# Nanobody mutations against a Lysobacter DUF2188 protein

A tryptophan, with its broad indole ring, is the most distinctive residue of this site on the DUF2188 domain-containing protein from Lysobacter. The site consists mainly of β-strands, edged by loops bearing charged side chains.

Target sequence: MRRVTFYAMQVGDHWEVACSQRGIEPQRHEDRARALAAAQEGAQGLWARERIATAVVVSEDDGGWHQAATYGDLLDF

Starting nanobody: QVQLVESGGGLVQAGASLRLSCAASGSISPDSISIMGWYRQAPGKQRELVAAILWDFSYVNYADSVKGRFTISRDRAKNMVYLQMNSLKPEDTAVYYCNFDYFGKRRFGGSWGQGTQVTVSS

Computed backbone of the complex, before any changes:
Amino acid sequence: MRRVTFYAMQVGDHWEVACSQRGIEPQRHEDRARALAAAQEGAQGLWARERIATAVVVSEDDGGWHQAATYGDLLDF
Amino acid sequence: QVQLVESGGGLVQAGASLRLSCAASGSISPDSISIMGWYRQAPGKQRELVAAILWDFSYVNYADSVKGRFTISRDRAKNMVYLQMNSLKPEDTAVYYCNFDYFGKRRFGGSWGQGTQVTVSS
């Protein structure tokens, strides 16, 4: 079982938020803080409304990725 | 453990095309890969993400500098990710790398391979 994941990532000189669930459109943001906040709001909102477990993953300066938040507990299964 | 190997670089003239490949090896479950990206690093510059693809094709995006010229794609059966680079410019000269994220466990890419060199002469 996997979480629906919101990715906050730097693409070129802009930041974007994308989601692994279909039908959620990507959003462009000016900086990391705005992208991360939007990803967290989306992930938390999706859990609140639909009880779908979610995660927020953010790109790192070294090209790696880090899970910044989770909403809803997958450890129950 | 997944290992990534980049290939397909070369020396070409401006306006030419190249196709880069990223081979993923080891034990890979489709459910464990979520997003893959192509990155590049020119001398003296920071590594930048130029193209990203979600494993289920629901999101594909590009840096503004390569939109319309570069296309990311993948072959699920072969565990391959590709970057088709058309209308190449000298500004595209860089070492190109692939990397990705996993679902389910907190783990991020920390190691880069050797990459594949793309050199575009005027």

All structures here are predicted, and every change in binding is a computational judgment of those structures, not a measurement. Numbering is sequential along each chain and follows no antibody scheme. Mutations are always in the binder, and each variant is built on the current lead, initially the starting nanobody.

## A52E and S58R

These mutations put opposite charges into CDR2. The starting nanobody has no reliable pose, so the old residues have no assignable partners. With A52E and S58R, the predicted association with the target seems to deteriorate. The variant cannot be placed either, leaving the loss unexplained, and it is dropped.

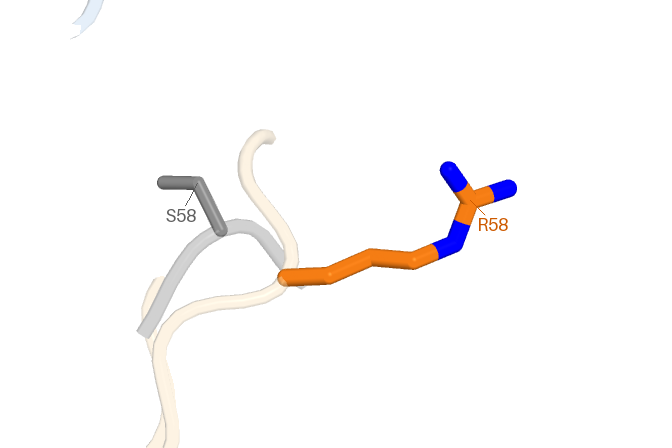
S58R, with the old binder overlaid on the new pose and no target residue near enough to draw; close-ups show old side chains in gray, new ones in orange and target residues in blue. Here and below, any dashes link polar atoms that lie close in one sampled model; the text follows the consensus of the predictions, so the two can differ.

## I35V and G109S

I35V trims a methyl group in CDR1, and G109S adds a small polar side chain in CDR3, both at positions with no established contacts. The thing to know about this pair is that it leaves the predicted interaction essentially alone. The pose remains uncertain, and the current lead stays.

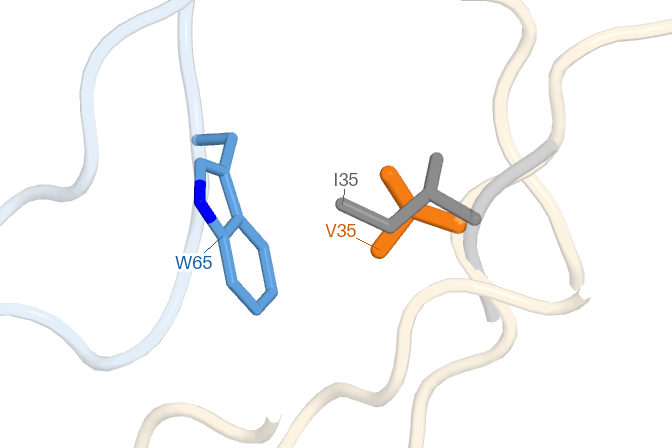
I35V near target W65, with the old binder overlaid on the new pose.

## A52M, N61Y and R106Y

Two CDR2 residues grow larger and a CDR3 arginine becomes aromatic, again without known partners. Once these mutations are introduced, the nanobody is predicted to bind neither more tightly nor more weakly. The added hydrophobic surface yields no dependable pose and is not kept.

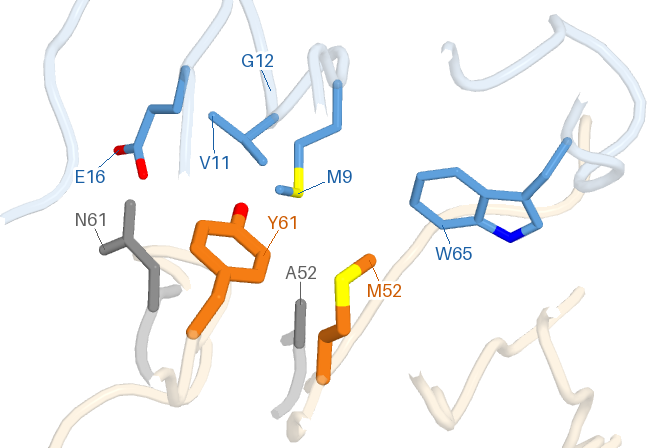
N61Y and A52M with target M9, V11, G12, E16 and W65.

## Y59W, N61F and D101N

This variant adds aromatic bulk to CDR2 and neutralizes a CDR3 aspartate, none of the old residues having a defined contact. The computed verdict is an equivalent binder. It still has no settled position on the target, so the starting nanobody remains the current lead.

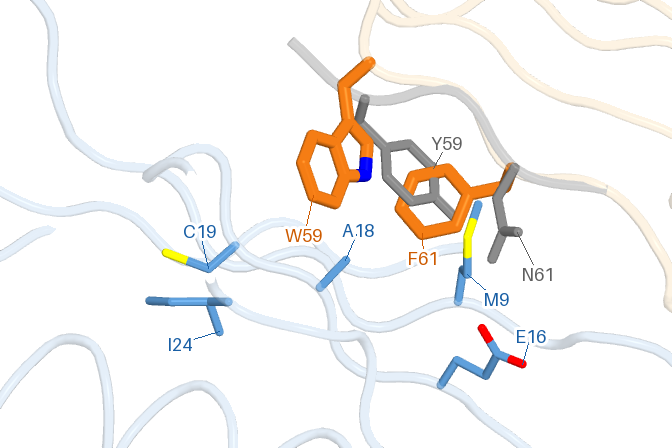
Y59W and N61F near target M9, E16, A18, C19 and I24, with the old binder overlaid on the new pose.

## I33F and D101L

CDR1 gains a phenylalanine and the CDR3 aspartate becomes leucine, in a binder that so far lacks a trustworthy pose. I33F with D101L is predicted to be a better binder, and becomes the current lead.

A defined interface now appears. L101 rests against target W65, while F33 only grazes target R2. Leucine plausibly suits the indole surface better than a carboxylate, which is costly to strip of water. The earlier variant carrying D101N brought no gain, hinting that removing the charge is not enough, although the contribution of I33F cannot be separated.

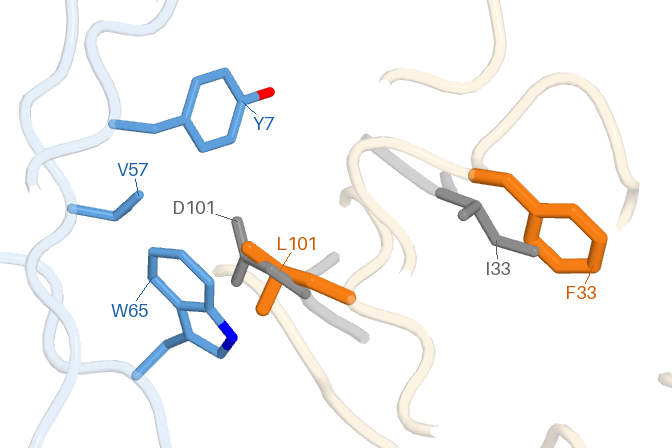
D101L and I33F with target Y7, V57 and W65.

## L54T, F57T and F108Q

Three hydrophobic residues turn polar. In CDR2, L54 lies against target Y7 and F57 against target S20 and R22; in CDR3, F108 covers target T5, A55, V57 and Q67. With these mutations, the modelled association seems to deteriorate sharply. The pose is lost, perhaps because so much packing goes at once, and the variant is discarded.

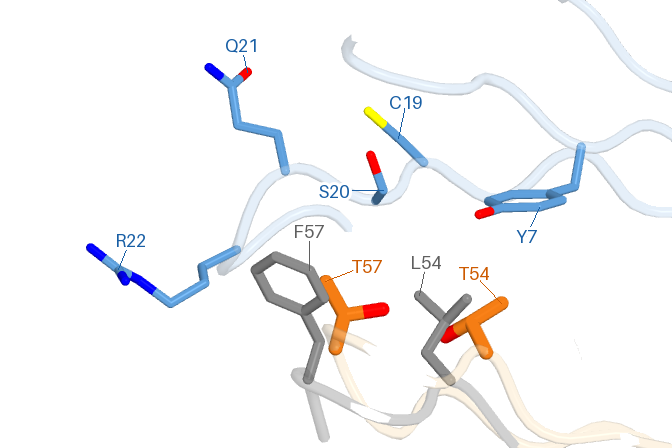
F57T and L54T with target Y7, C19, S20, Q21 and R22.

## N99S and F103L

Both CDR3 side chains shrink. N99 hydrogen-bonds to target W65, and F103 leans on target R2. The thing to know about this pair is that it weakens the predicted interaction, so it is not kept. No reliable pose remains. Serine may be too short for the hydrogen bond, and leucine lacks the flat ring that suits an arginine, but either mutation could be responsible.

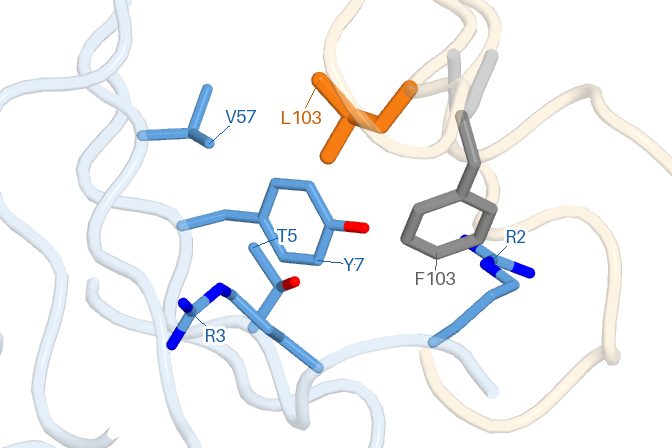
F103L with target R2, R3, T5, Y7 and V57.

## F33L, Y59K and N99G

F33 makes only glancing contact with target R2, and N99 bonds to target W65. In CDR2, Y59 spans target M9, A18 and P26 and hydrogen-bonds to E16. Once these mutations are introduced, the nanobody becomes a much weaker binder in the prediction, with no credible pose. Glycine gives up the side chain at 99, and lysine may sit poorly on the largely nonpolar patch beneath 59. The current lead stands.

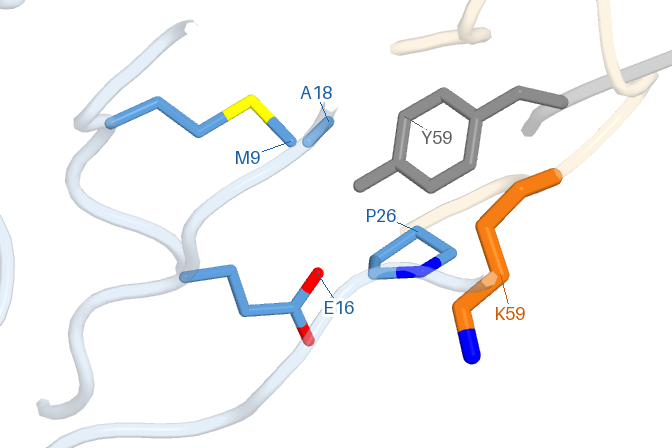
Y59K with target M9, E16, A18 and P26.

## D31Y, S32A and L101F

In CDR1, D31 has a backbone hydrogen bond with target R2, which S32 just brushes. L101 sits on target W65. The computed verdict on this variant is an impaired binder, and it is set aside. Its placement is uncertain. A rigid ring may fit beside the tryptophan less well than leucine, though the CDR1 mutations could equally explain the loss.

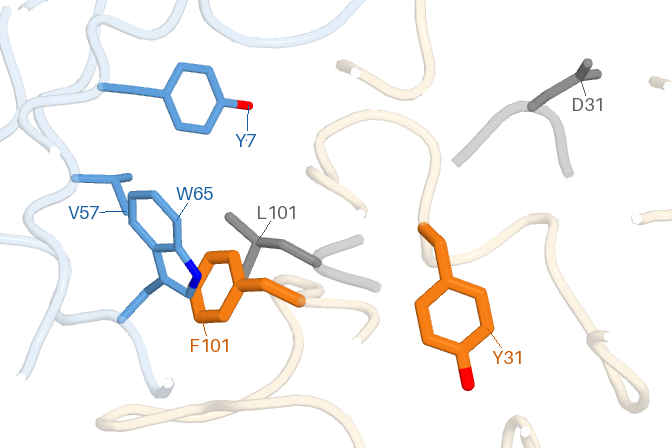
L101F and D31Y with target Y7, V57 and W65.

## F57N, F103L and F108L

Three phenylalanines go: F57 from target S20 and R22, F103 from target R2, and F108 from the patch around target V57. This combination is predicted to be a poorer binder than the current lead, which stays. The pose dissolves. F103L is shared with an earlier weakened variant, making it a suspect without isolating it.

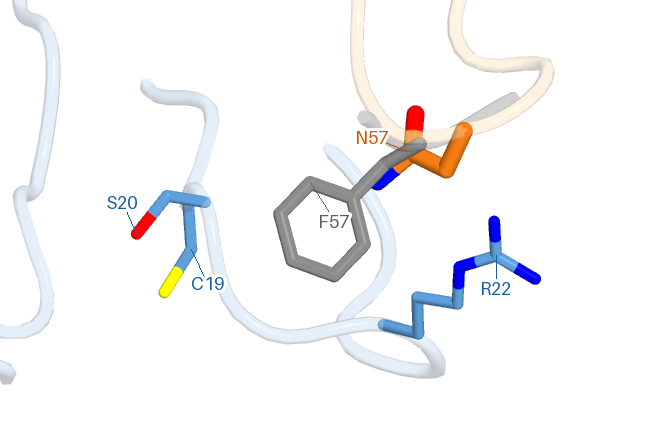
F57N with target C19, S20 and R22.

## L54F and F103S

L54, which contacts target Y7, gains a ring, while F103 loses the ring that meets target R2. With L54F and F103S, the predicted association seems to deteriorate, and neither is retained. There is no dependable pose to inspect. Crowding at 54 is possible, and the result again fits a preference for an aromatic at 103.

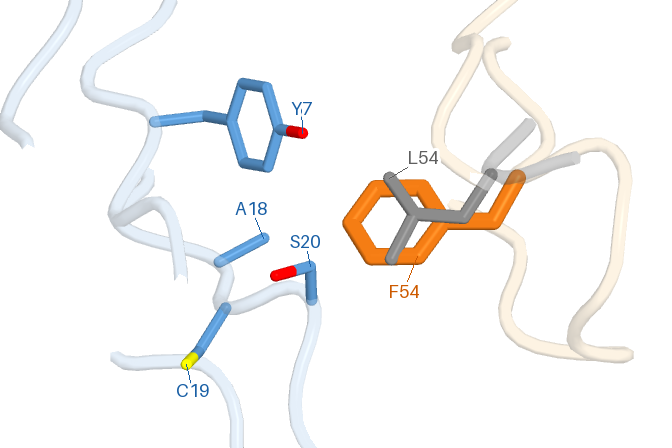
L54F with target Y7, A18, C19 and S20.

## Y59K and F108P

Y59 gives up its ring over target M9, A18 and P26 and its hydroxyl near E16, while proline replaces F108 on the patch around target V57. The thing to know about this variant is that it weakens the modelled interaction. It has no settled pose and is dropped. Lysine again shows no sign of profiting from target E16, and proline may distort CDR3.

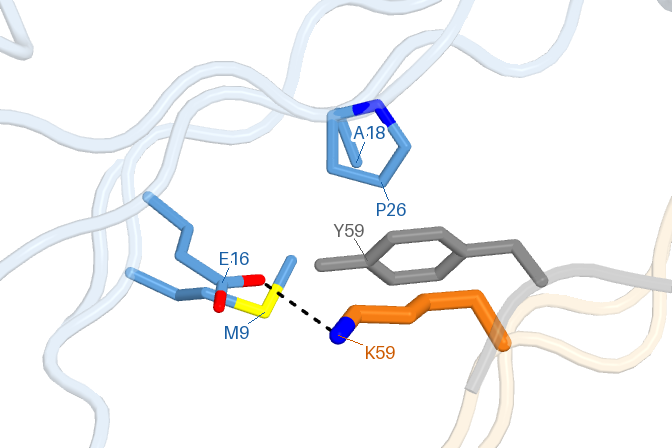
Y59K with target M9, E16, A18 and P26.

## D56E, F57S and Y59Q

All three lie in CDR2. D56 forms a salt bridge with target R2, F57 rests on target S20 and R22, and Y59 covers the patch beside target E16. Once these mutations are introduced, the nanobody is predicted to become a tighter binder, and it takes over as the current lead.

The new contacts are light: E56 grazes target R22, S57 skims S20 and R22, and Q59 brushes A18, C19, I24 and P26. Elsewhere, framework L49 gains a backbone-to-backbone hydrogen bond with target G12, and F108 leaves target T5 and picks up W65. Framework E48 also comes near the like charge of target D13. Shedding two rings may let the whole nanobody seat differently, since the local contacts alone do not explain the gain.

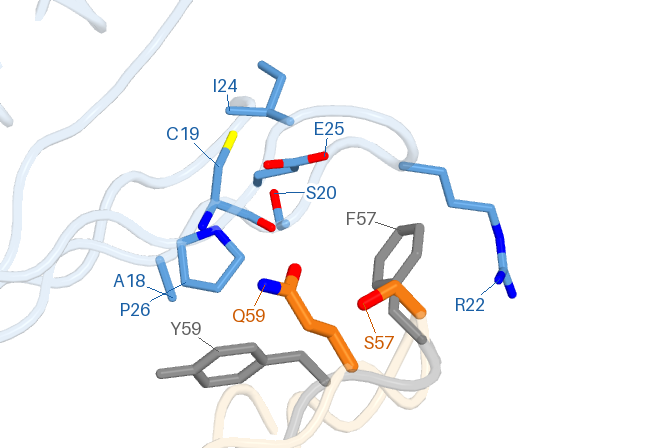
Y59Q and F57S with target A18, C19, S20, R22, I24, E25 and P26.

## S34K, I35K and L101T

In CDR1, S34 hydrogen-bonds to target Y7 and I35 nestles against Y7, M9 and W65, with L101 also on that tryptophan. The computed verdict here is a severely impaired binder, which is not carried forward. No convincing pose survives. Two lysines and a threonine probably bring too much charge and polarity to this hydrophobic cluster.

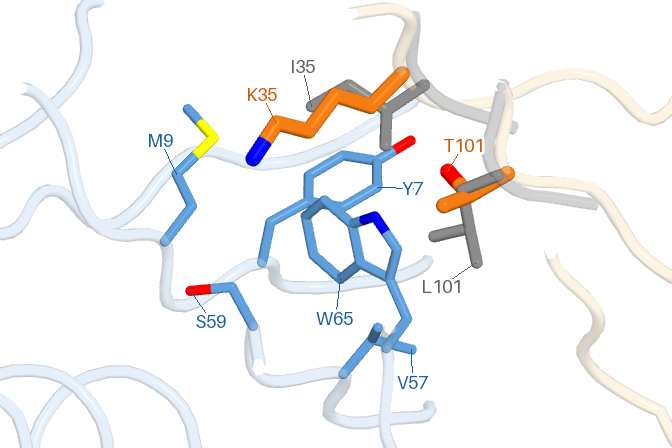
I35K and L101T with target Y7, M9, V57, S59 and W65.

## I35V, W55S and F108L

I35 contacts target Y7, M9 and W65, W55 in CDR2 has no consistent partner, and F108 lies on target V57, W65 and Q67. With all three reduced in size, the model rates this as likely a better binder, and it becomes the current lead.

V35 keeps target Y7 and W65 but leaves M9, and S55 still has no steady contact. L108 makes a backbone-to-backbone hydrogen bond with target W65. E56 now presses on target S20, while S34 loses its bond to Y7. Less bulk may let CDR3 approach the target strand. However, I35V appeared earlier in a neutral variant and F108L in a weaker one, so any benefit may depend on context.

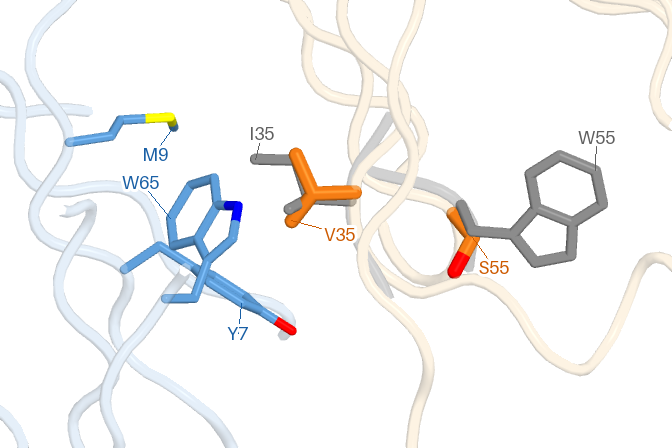
I35V and W55S with target Y7, M9 and W65.

## D31S, A52S and S57D

D31 lightly touches target R2, A52 lightly touches target M9, and S57 sits against target R22. With these mutations, the predicted association seems to deteriorate greatly, and the current lead is kept. The pose is lost even though aspartate might be expected to pair with the arginine. An acid next to E56 could be unfavorable, but there are no contacts to settle the cause.

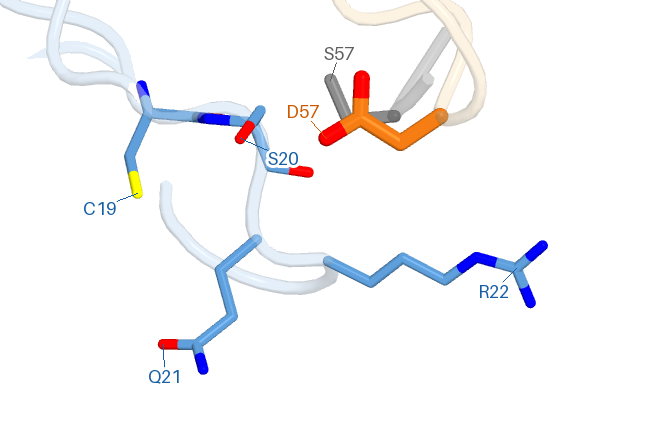
S57D with target C19, S20, Q21 and R22.

## E56D and L101Y

E56 rests on target S20 and has a backbone hydrogen bond with R22, while L101 fits against target Y7 and W65. The thing to know about E56D with L101Y is that it greatly weakens the predicted interaction, so it is rejected.

D56 regains the salt bridge with target R2, and Y101 contacts target V57 and W65 but not Y7. Meanwhile, L54 comes off target A18 and S57 off target R22. The shorter acid or the larger ring may pull CDR2 out of place, and the salt bridge evidently does not compensate.

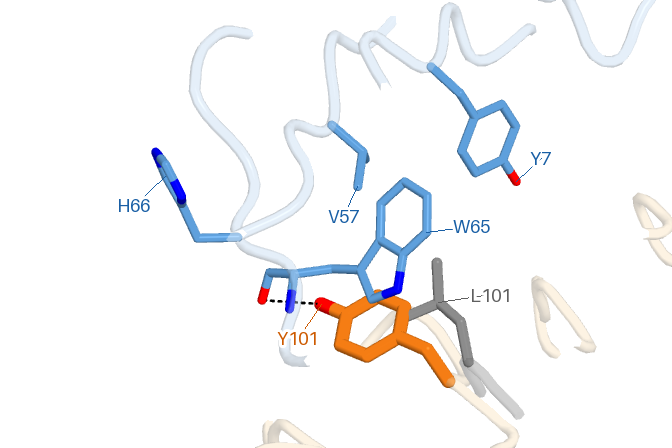
L101Y with target Y7, V57, W65 and H66.

## The resulting design

The best design overall is the I35V, W55S and F108L variant, which also carries I33F, D101L, D56E, F57S and Y59Q. It is predicted to bind far better than the starting nanobody, with moderate confidence in its interface.

Final sequence: QVQLVESGGGLVQAGASLRLSCAASGSISPDSFSVMGWYRQAPGKQRELVAAILSESSQVNYADSVKGRFTISRDRAKNMVYLQMNSLKPEDTAVYYCNFLYFGKRRLGGSWGQGTQVTVSS

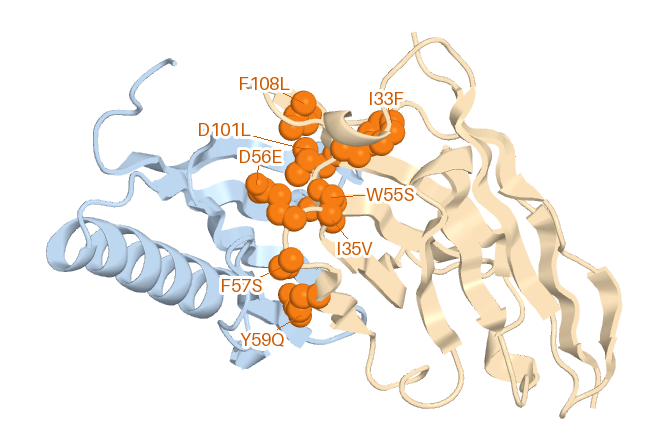
The whole final complex, with the target pale blue, the binder pale orange and side chains that differ from the start as orange spheres.

## What this target wants

Mutations always came in groups, so preferences at single positions are inferences. The predictions favor aliphatic side chains on target Y7 and W65: valine at binder position 35, leucine at 101, and leucine at 54, which also reaches target A18. Variants with rings at 54 or 101, or with polar replacements in this cluster, fare worse once the interface has formed. Phenylalanine at 103, against target R2, and asparagine at 99 also appear worth keeping.

Around the center, the predictions favor modest, neutral side chains at 57 and 59, specifically serine by target R22 and glutamine by target P26, together with glutamate at 56. Backbone hydrogen bonds join binder L108 to target W65 and binder L49 to target G12. Binder N61 bonds to target E16, and framework D64 pairs with target R28, although binder E48 and K67 remain near the like charges of target D13 and R28.

The predictions argue against lysine at 35 or 59, proline at 108, and adding aspartate at 56 or 57 simply because an arginine is nearby. A close overall fit seems to matter more here than extra bulk or an individual charge pair.